The target was a bacterial acyl-CoA thioesterase.

Target sequence: MPRIYQHQFFVPDNAIDENGHVNNIEYVKWMQDIAVMHSQAQGFGSKEYKELGVTWVVHSHKITYSSPAFTGDQITALTWVATLGRSQSLRKYKFIRAKDSKTLATAETNWVFINTKSNRPCAIHESVASAFQLVPESEEP

Starting minibinder sequence: QNYPGLTFTIILNPDGKEFEITADSLQELEKKIRESYEELKKKYSPEFAKEILQIMMALYKSMVQ

This is the structural model for those sequences.
């Protein structure tokens, strides 16, 4: 299982604004989608988290928009886990246009691990922590 | 251990403009997003302010799920 999860897709027509540009709000949806895909690929989807009595909750987002995307572009979306603390995890994202390797956007999400019974932060379970290989900053794409 | 307040940061390159909101609750965060819209309308334009508002509201909705 690769440490960096990759998903390629063509910009859907419904993501395009009146000017022929991808609406920047779409990156927020794409971030959520690829984070879920990565966790599912590592064996932790909604069912697995529910069985453990835990969930991940967003604490912060940071998005950097670098270049516009257009109708017909193919996007390579990348995501990886940069850090795992006691109850927090930093996830990073990169969105690249496939044909010219131009960086379109980068992002970060800080996730907090929550016990669903107490609704309070809790220590990340060992099974969850061991499912992800971390990517240090020096090895980021 | 203290957790920082809820935070959104949007950076627009190449000029490096940064828009950051931090709040102690979801209610405060929504209020600050709407206040930033009025400030951005005055400083830039209604069209730009709407774009930033839409992004921030999408980020906000991701937290309430």
């Amino acid at each position: 299982m690769p440490r960096i999860y990759q998903h390629q897709f063509f910009v859907p027509d419904n993501a395009i604004d009146e000017n022929g540009h991808v609406n920047n709000i779409e990156y927020v949806k794409w971030m959520q989608d690829i984070a879920v895909m990565h966790s599912q690929a590592q064996g932790f989807g909604s069912k697995e988290y529910k069985e453990l009595g835990v969930t991940w909750v967003v604490h912060s987002h940071k998005i950097t928009y670098s270049s516009p995307a257009f109708t017909g572009d193919q996007i390579t979306a990348l995501t990886w886990v940069a850090t795992l603390g006691r109850s927090q995890s930093l996830r990073k994202y990169k969105f690249i246009r496939a044909k010219d390797s131009k960086t379109l956007a980068t992002a970060e999400t800080n996730w907090v691990f929550i016990n669903t019974k107490s609704n309070r932060p809790c220590a990340i379970h060992e099974s969850v922590a061991s499912a992800f290989q971390l990517v240090p900053e020096s090895e980021e794409p | 251990q203290n957790y920082p307040g809820l935070t959104f940061t949007i950076i627009l390159n190449p000029d490096g403009k940064e828009f950051e909101i931090t709040a102690d609750s979801l209610q405060e965060l929504e209020k600050k997003i709407r206040e930033s819209y009025e400030e951005l309308k005055k400083k830039y334009s209604p069209e730009f302010a709407k774009e930033i508002l839409q992004i921030m509201m999408a980020l906000y909705k991701s937290m309430v799920q």

All structures and binding effects reported here were predicted; none were measured.

## Candidate 1: L6H/L59N

The L6H/L59N variant was predicted to lose much of its affinity, and no reliable complex emerged. Binder L6 had rested against target H59, and helical L59 against target V28, H61 and I63. A polar asparagine plausibly suited that largely nonpolar patch poorly, although neither substitution was tested alone.

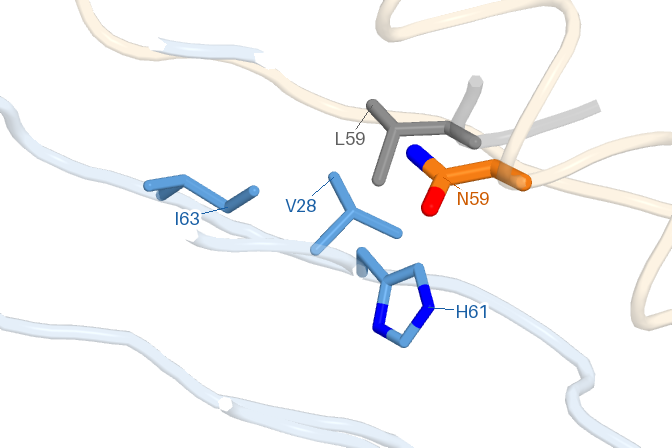
Binder L59N, with the old side chain in gray, the new one in orange, and target V28, H61 and I63 in blue. Each close-up shows one of several predicted models, with close polar atoms joined by dashes; the discussion ignores those that don't recur across predictions.

## Candidate 2: S62I

S62I yielded a binder expected to grip less firmly than the parent sequence, still the starting design. Serine had contacted target Q32 and hydrogen-bonded to target H61. Isoleucine kept Q32 and reached target V28, but this apparently did not make up for the lost hydrogen bond.

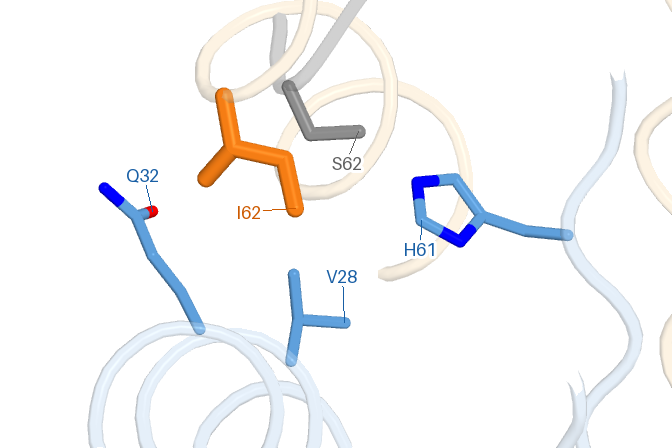
Binder S62I beside target V28, Q32 and H61.

## Candidate 3: L12R

L12R probably impaired binding, according to the prediction. The strand leucine had packed against target Y65, whereas arginine only grazed Y65 and N24, suggesting a poor fit for a long, charged side chain. Binder P4 also lost its backbone hydrogen bond to target H59.

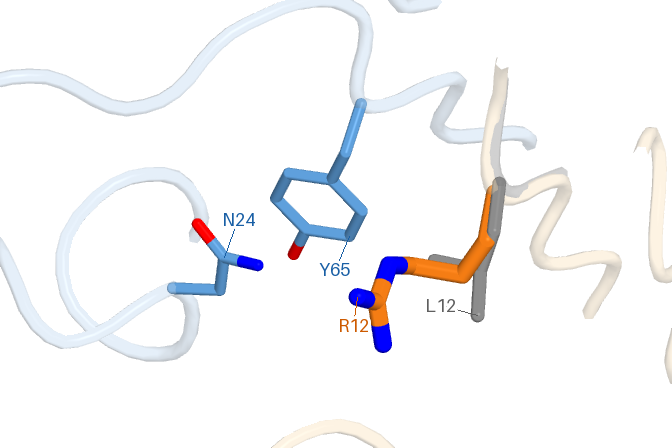
Binder L12R beside target N24 and Y65.

## Candidate 4: E51D/L59R

The computed binding verdict for E51D/L59R was a sharp worsening, with no dependable pose. Binder E51 had only brushed target N24, so the likelier cause was the charge introduced where L59 had met target V28, H61 and I63.

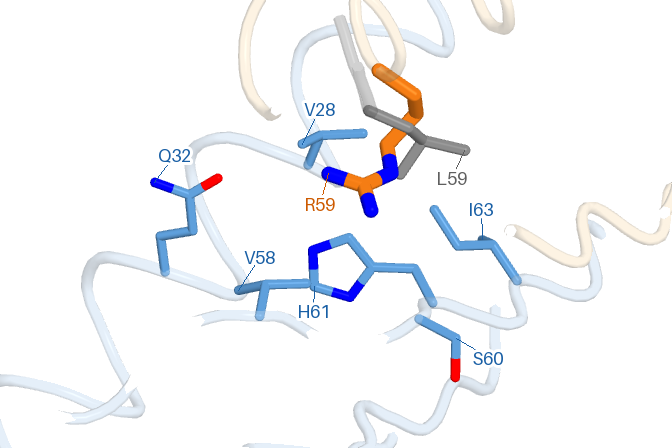
Binder L59R among target V28, Q32, V58, S60, H61 and I63.

## Candidate 5: T9S/M63Y

In this binder, T9S/M63Y did not appreciably alter predicted binding and was not retained. The pose shifted: binder residue 9 paired its backbone with target H59 and H61 instead of H61 and I63. Binder Y63 kept methionine's contact with target V58 and exchanged H59 for H61, hydrogen-bonding to its backbone. New contacts from binder Q1 and Y3 around target N119 may have offset backbone bonds lost at binder P4 and T7.

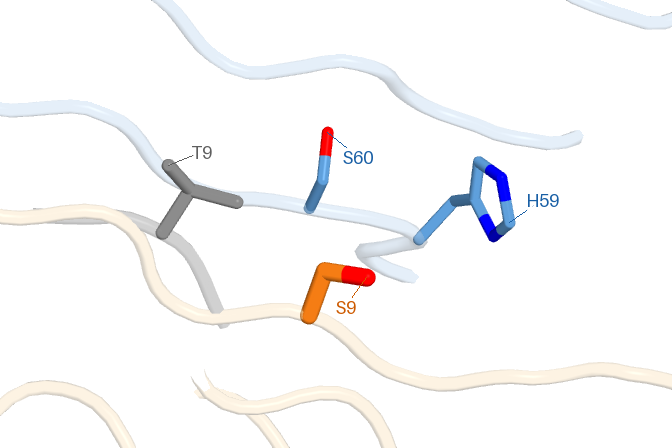
Binder T9S near target H59 and S60, with the old binder overlaid on the new pose.

## Candidate 6: F8Y/L12R/S62A

The F8Y/L12R/S62A variant was predicted to lose considerable affinity and could not be placed reliably. Binder F8 had lain against target H61. L12R had already been unfavorable alone, and alanine removed the hydroxyl that bonded to H61, so the tyrosine's own effect remained unknown.

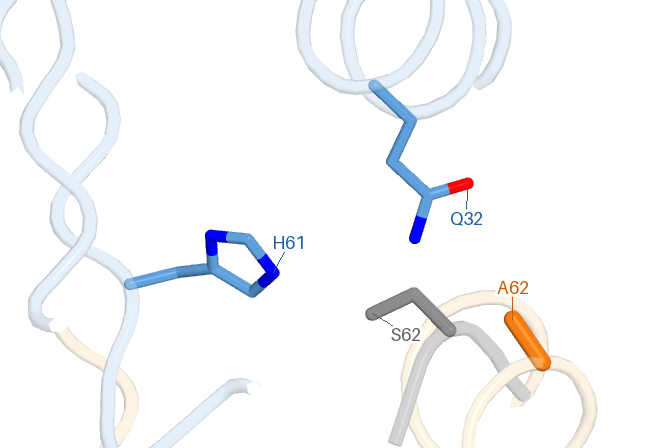
Binder S62A beside target Q32 and H61.

## Candidate 7: S62K

S62K yielded a binder with a far weaker modelled grip than the parent sequence. Lysine still touched target Q32, and binder A58 gained contact with target I25, but the hydrogen bond to target H61 disappeared. The site seemed to need a short hydroxyl side chain, rather than polarity alone.

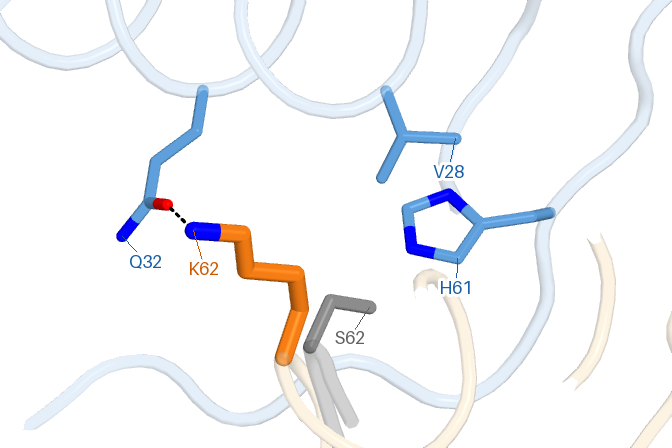
Binder S62K beside target V28, Q32 and H61.

## Candidate 8: Y3N/I10F/E51D

Y3N/I10F/E51D was predicted to impair binding severely, leaving no trustworthy complex. Of the replaced binder residues, only I10 had made substantial contact, with target Y65. Phenylalanine may have crowded that site, but its effect was not isolated.

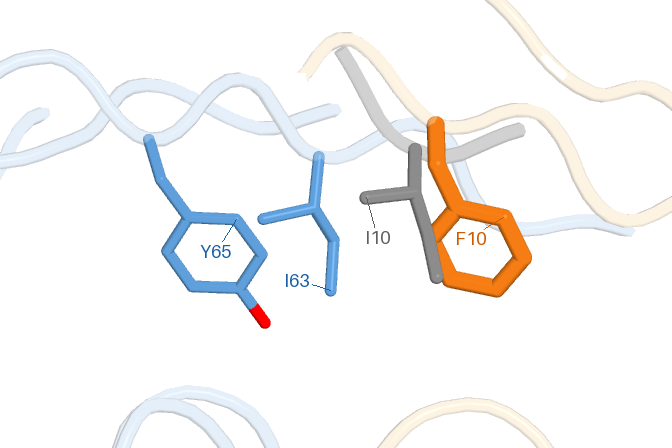
Binder I10F beside target I63 and Y65.

## Candidate 9: E47K/L59F/S62T

The computed verdict for E47K/L59F/S62T was improved binding, and it became the parent sequence. Binder F59 kept leucine's contacts with target V28, H61 and I63 and added M31, perhaps filling the patch more fully. Threonine preserved the contact with target Q32 and the hydrogen bond to H61. Binder K47 skimmed target N19, where glutamate had made no stable contact. No single substitution could be credited.

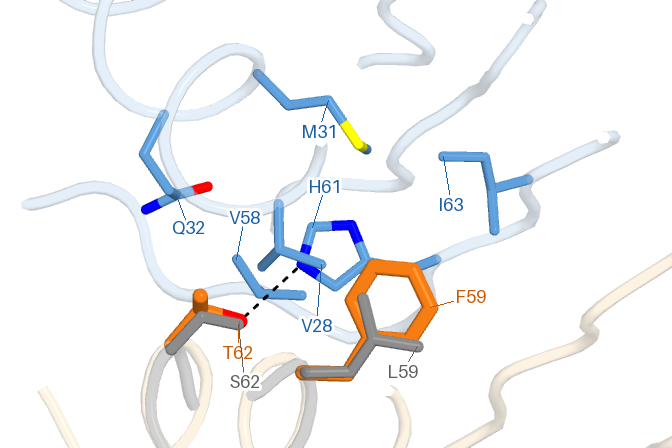
Binder L59F/S62T among target V28, M31, Q32, V58, H61 and I63.

## Candidate 10: Q54E

In this binder, Q54E boosted predicted binding and was carried forward. Glutamine and the negatively charged glutamate both only grazed target N23 and I25, so the contacts did not explain the gain.

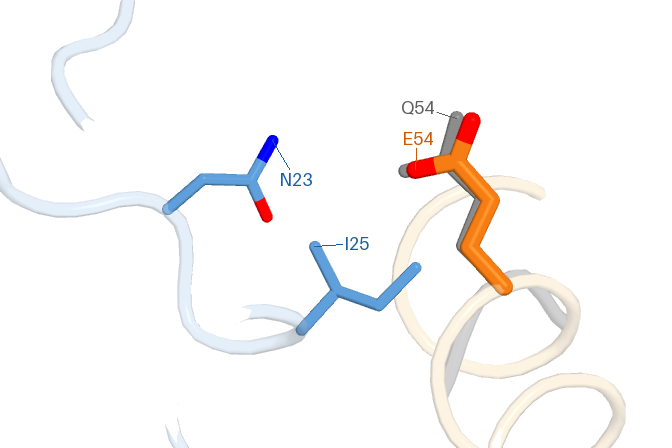
Binder Q54E beside target N23 and I25.

## Candidate 11: L6E/I55S/F59I

The L6E/I55S/F59I variant was expected to lose much of the parent sequence's affinity. Packing loosened between binder residue 6 and target H59, and between binder residue 55 and target N24 and Y65, while binder I59 fell short of target M31. The pose also shifted, rearranging the backbone bonds. Removing nonpolar bulk at three sites plausibly caused the decline.

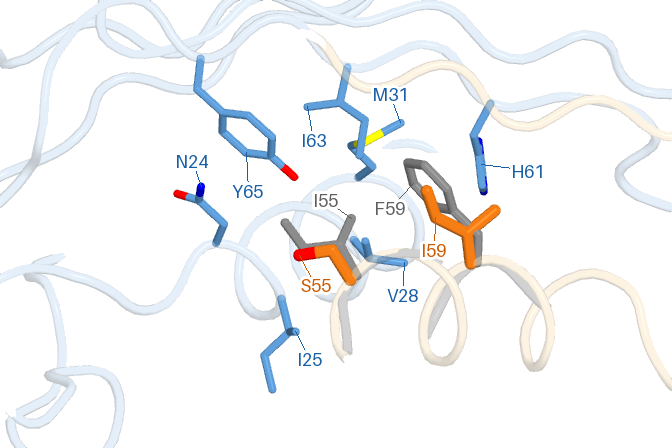
Binder I55S/F59I among target N24, I25, V28, M31, H61, I63 and Y65.

## Candidate 12: T62L

T62L yielded a binder predicted to hold the target far less firmly. Leucine retained contact with target Q32 but could not hydrogen-bond to target H61, repeating the loss seen with isoleucine and lysine.

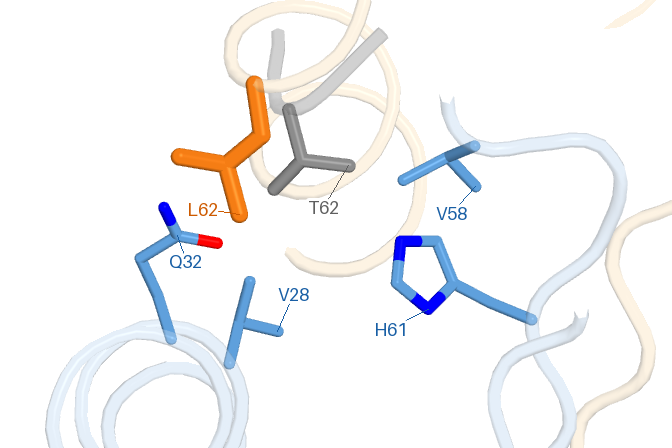
Binder T62L beside target V28, Q32, V58 and H61.

## Candidate 13: L6M/P14L

L6M/P14L probably improved binding, as modelled, and became the parent sequence. Binder residue 6 moved from target H59 to V112, and binder L14 met target Y65, where proline had lacked a stable contact. The strand slid along the target, giving up earlier backbone bonds at binder P4 and T7, while binder Y3 settled against target V57, I114 and N119. Added nonpolar packing at both ends of the strand may have explained the gain, though the substitutions were not separated.

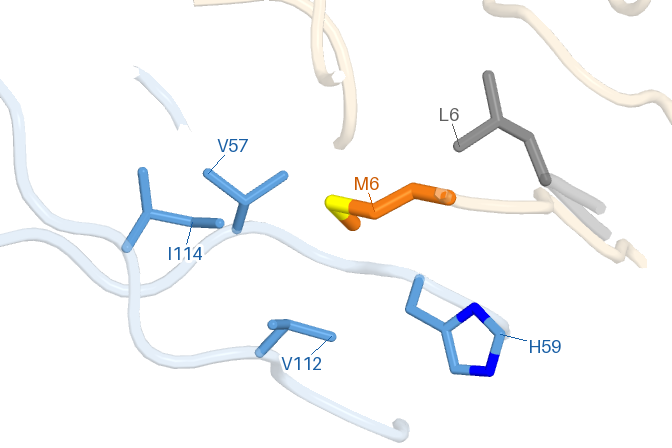
Binder L6M near target V57, H59, V112 and I114, with the old binder overlaid on the new pose.

## Candidate 14: F59L/Q65N

The computed verdict for F59L/Q65N was roughly steady binding, and the parent sequence was kept. Leucine retained target V28 and H61 but lost M31 and I63, and asparagine lost glutamine's hydrogen bond to the target W56 backbone. Contact gained between binder L12 and target Y65 may have compensated.

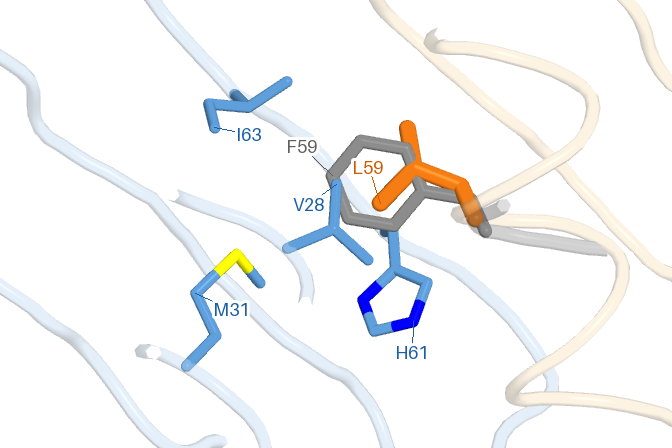
Binder F59L beside target V28, M31, H61 and I63.

## Candidate 15: I55T

In this binder, I55T left predicted binding essentially unaltered and was not adopted. The smaller threonine kept target Y65 but no longer packed against N24 and I25. Binder K47 gained a hydrogen bond to target N19, while binder E51 approached the like-charged target D17. These changes possibly balanced out.

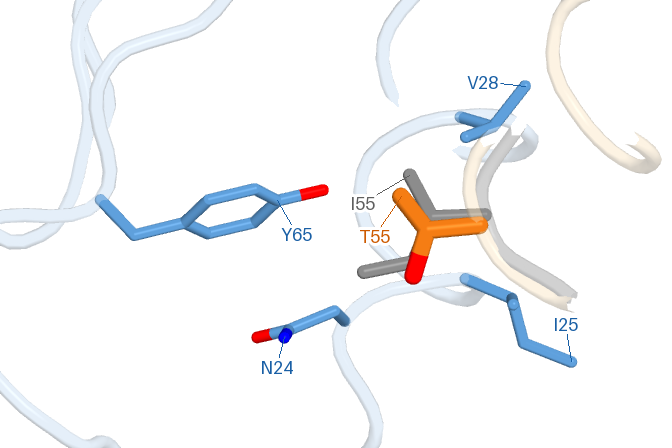
Binder I55T beside target N24, I25, V28 and Y65.

## Candidate 16: N13G/A58G

The N13G/A58G variant was expected to keep about the affinity of the parent sequence, which remained in place. Binder G13 lost contact with target T64 but preserved the backbone bonds to I63 and Y65, suggesting that these mattered more than the side chain. Binder G58 only brushed target V28, where alanine had packed against I25 and V28, at no evident cost.

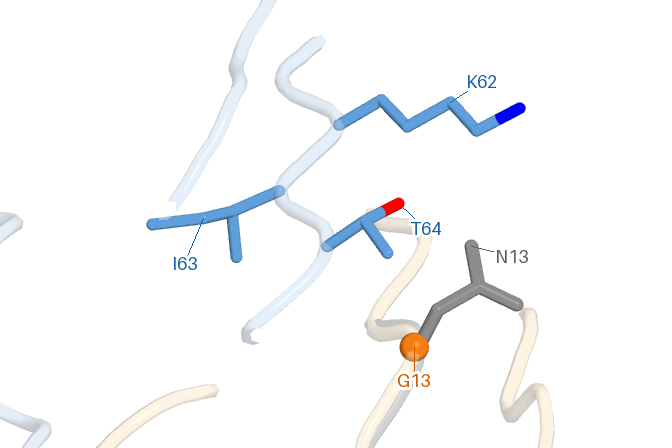
Binder N13G beside target K62, I63 and T64.

## Candidate 17: I11Q/L14I

I11Q/L14I yielded a binder predicted to grip about as firmly as the parent sequence, and was not retained. Glutamine kept the backbone bonds to target H61 and I63 and the contact with K62, consistent with pairing that depended little on this side chain. Binder I14 still met target Y65, and binder N13 gained a hydrogen bond to target T64.

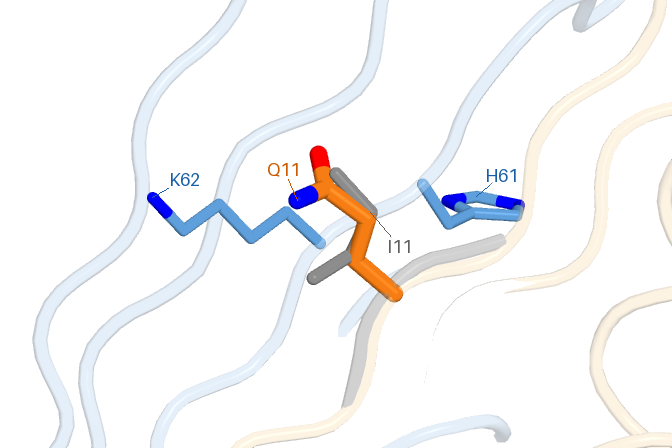
Binder I11Q beside target H61 and K62.

## Final design and target preferences

The best design was candidate 13, which carried L6M/P14L/E47K/Q54E/L59F/S62T and was predicted to bind far better than the starting design.

Final sequence: QNYPGMTFTIILNLDGKEFEITADSLQELEKKIRESYEELKKKYSPKFAKEILEIMMAFYKTMVQ

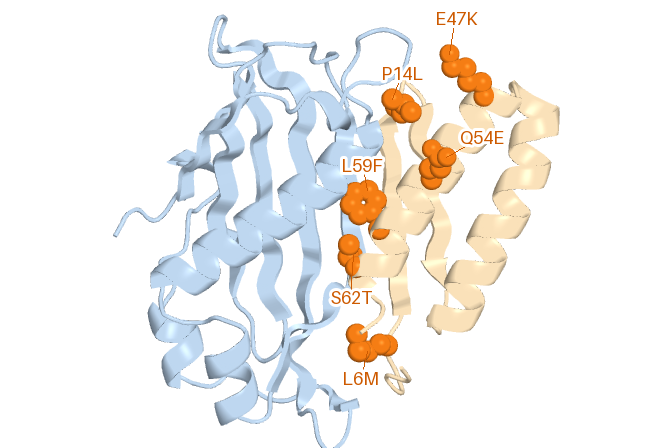
The final complex, with the target in pale blue, the binder in pale orange and the substituted side chains as orange spheres.

The predictions favored a binder strand paired with target H59 to Y65 through the backbones of binder residues 9, 11 and 13, where the side-chain changes tried were tolerated. Nonpolar packing flanked this strand: binder Y3 and M6 against target V57, V112 and I114, and leucine or isoleucine at binder position 14 against target Y65.

On the binder helix, the clearest preference was serine or threonine at position 62, hydrogen-bonded to target H61. Phenylalanine or leucine at 59 suited the patch around target V28, position 55 accepted isoleucine or threonine, and glutamate was preferred to glutamine at 54 for reasons that remained unclear. The predictions disfavored larger side chains without a hydroxyl at binder position 62 and arginine at 12. Polar or charged residues at 59 also appeared best avoided, although they were tested only alongside other substitutions.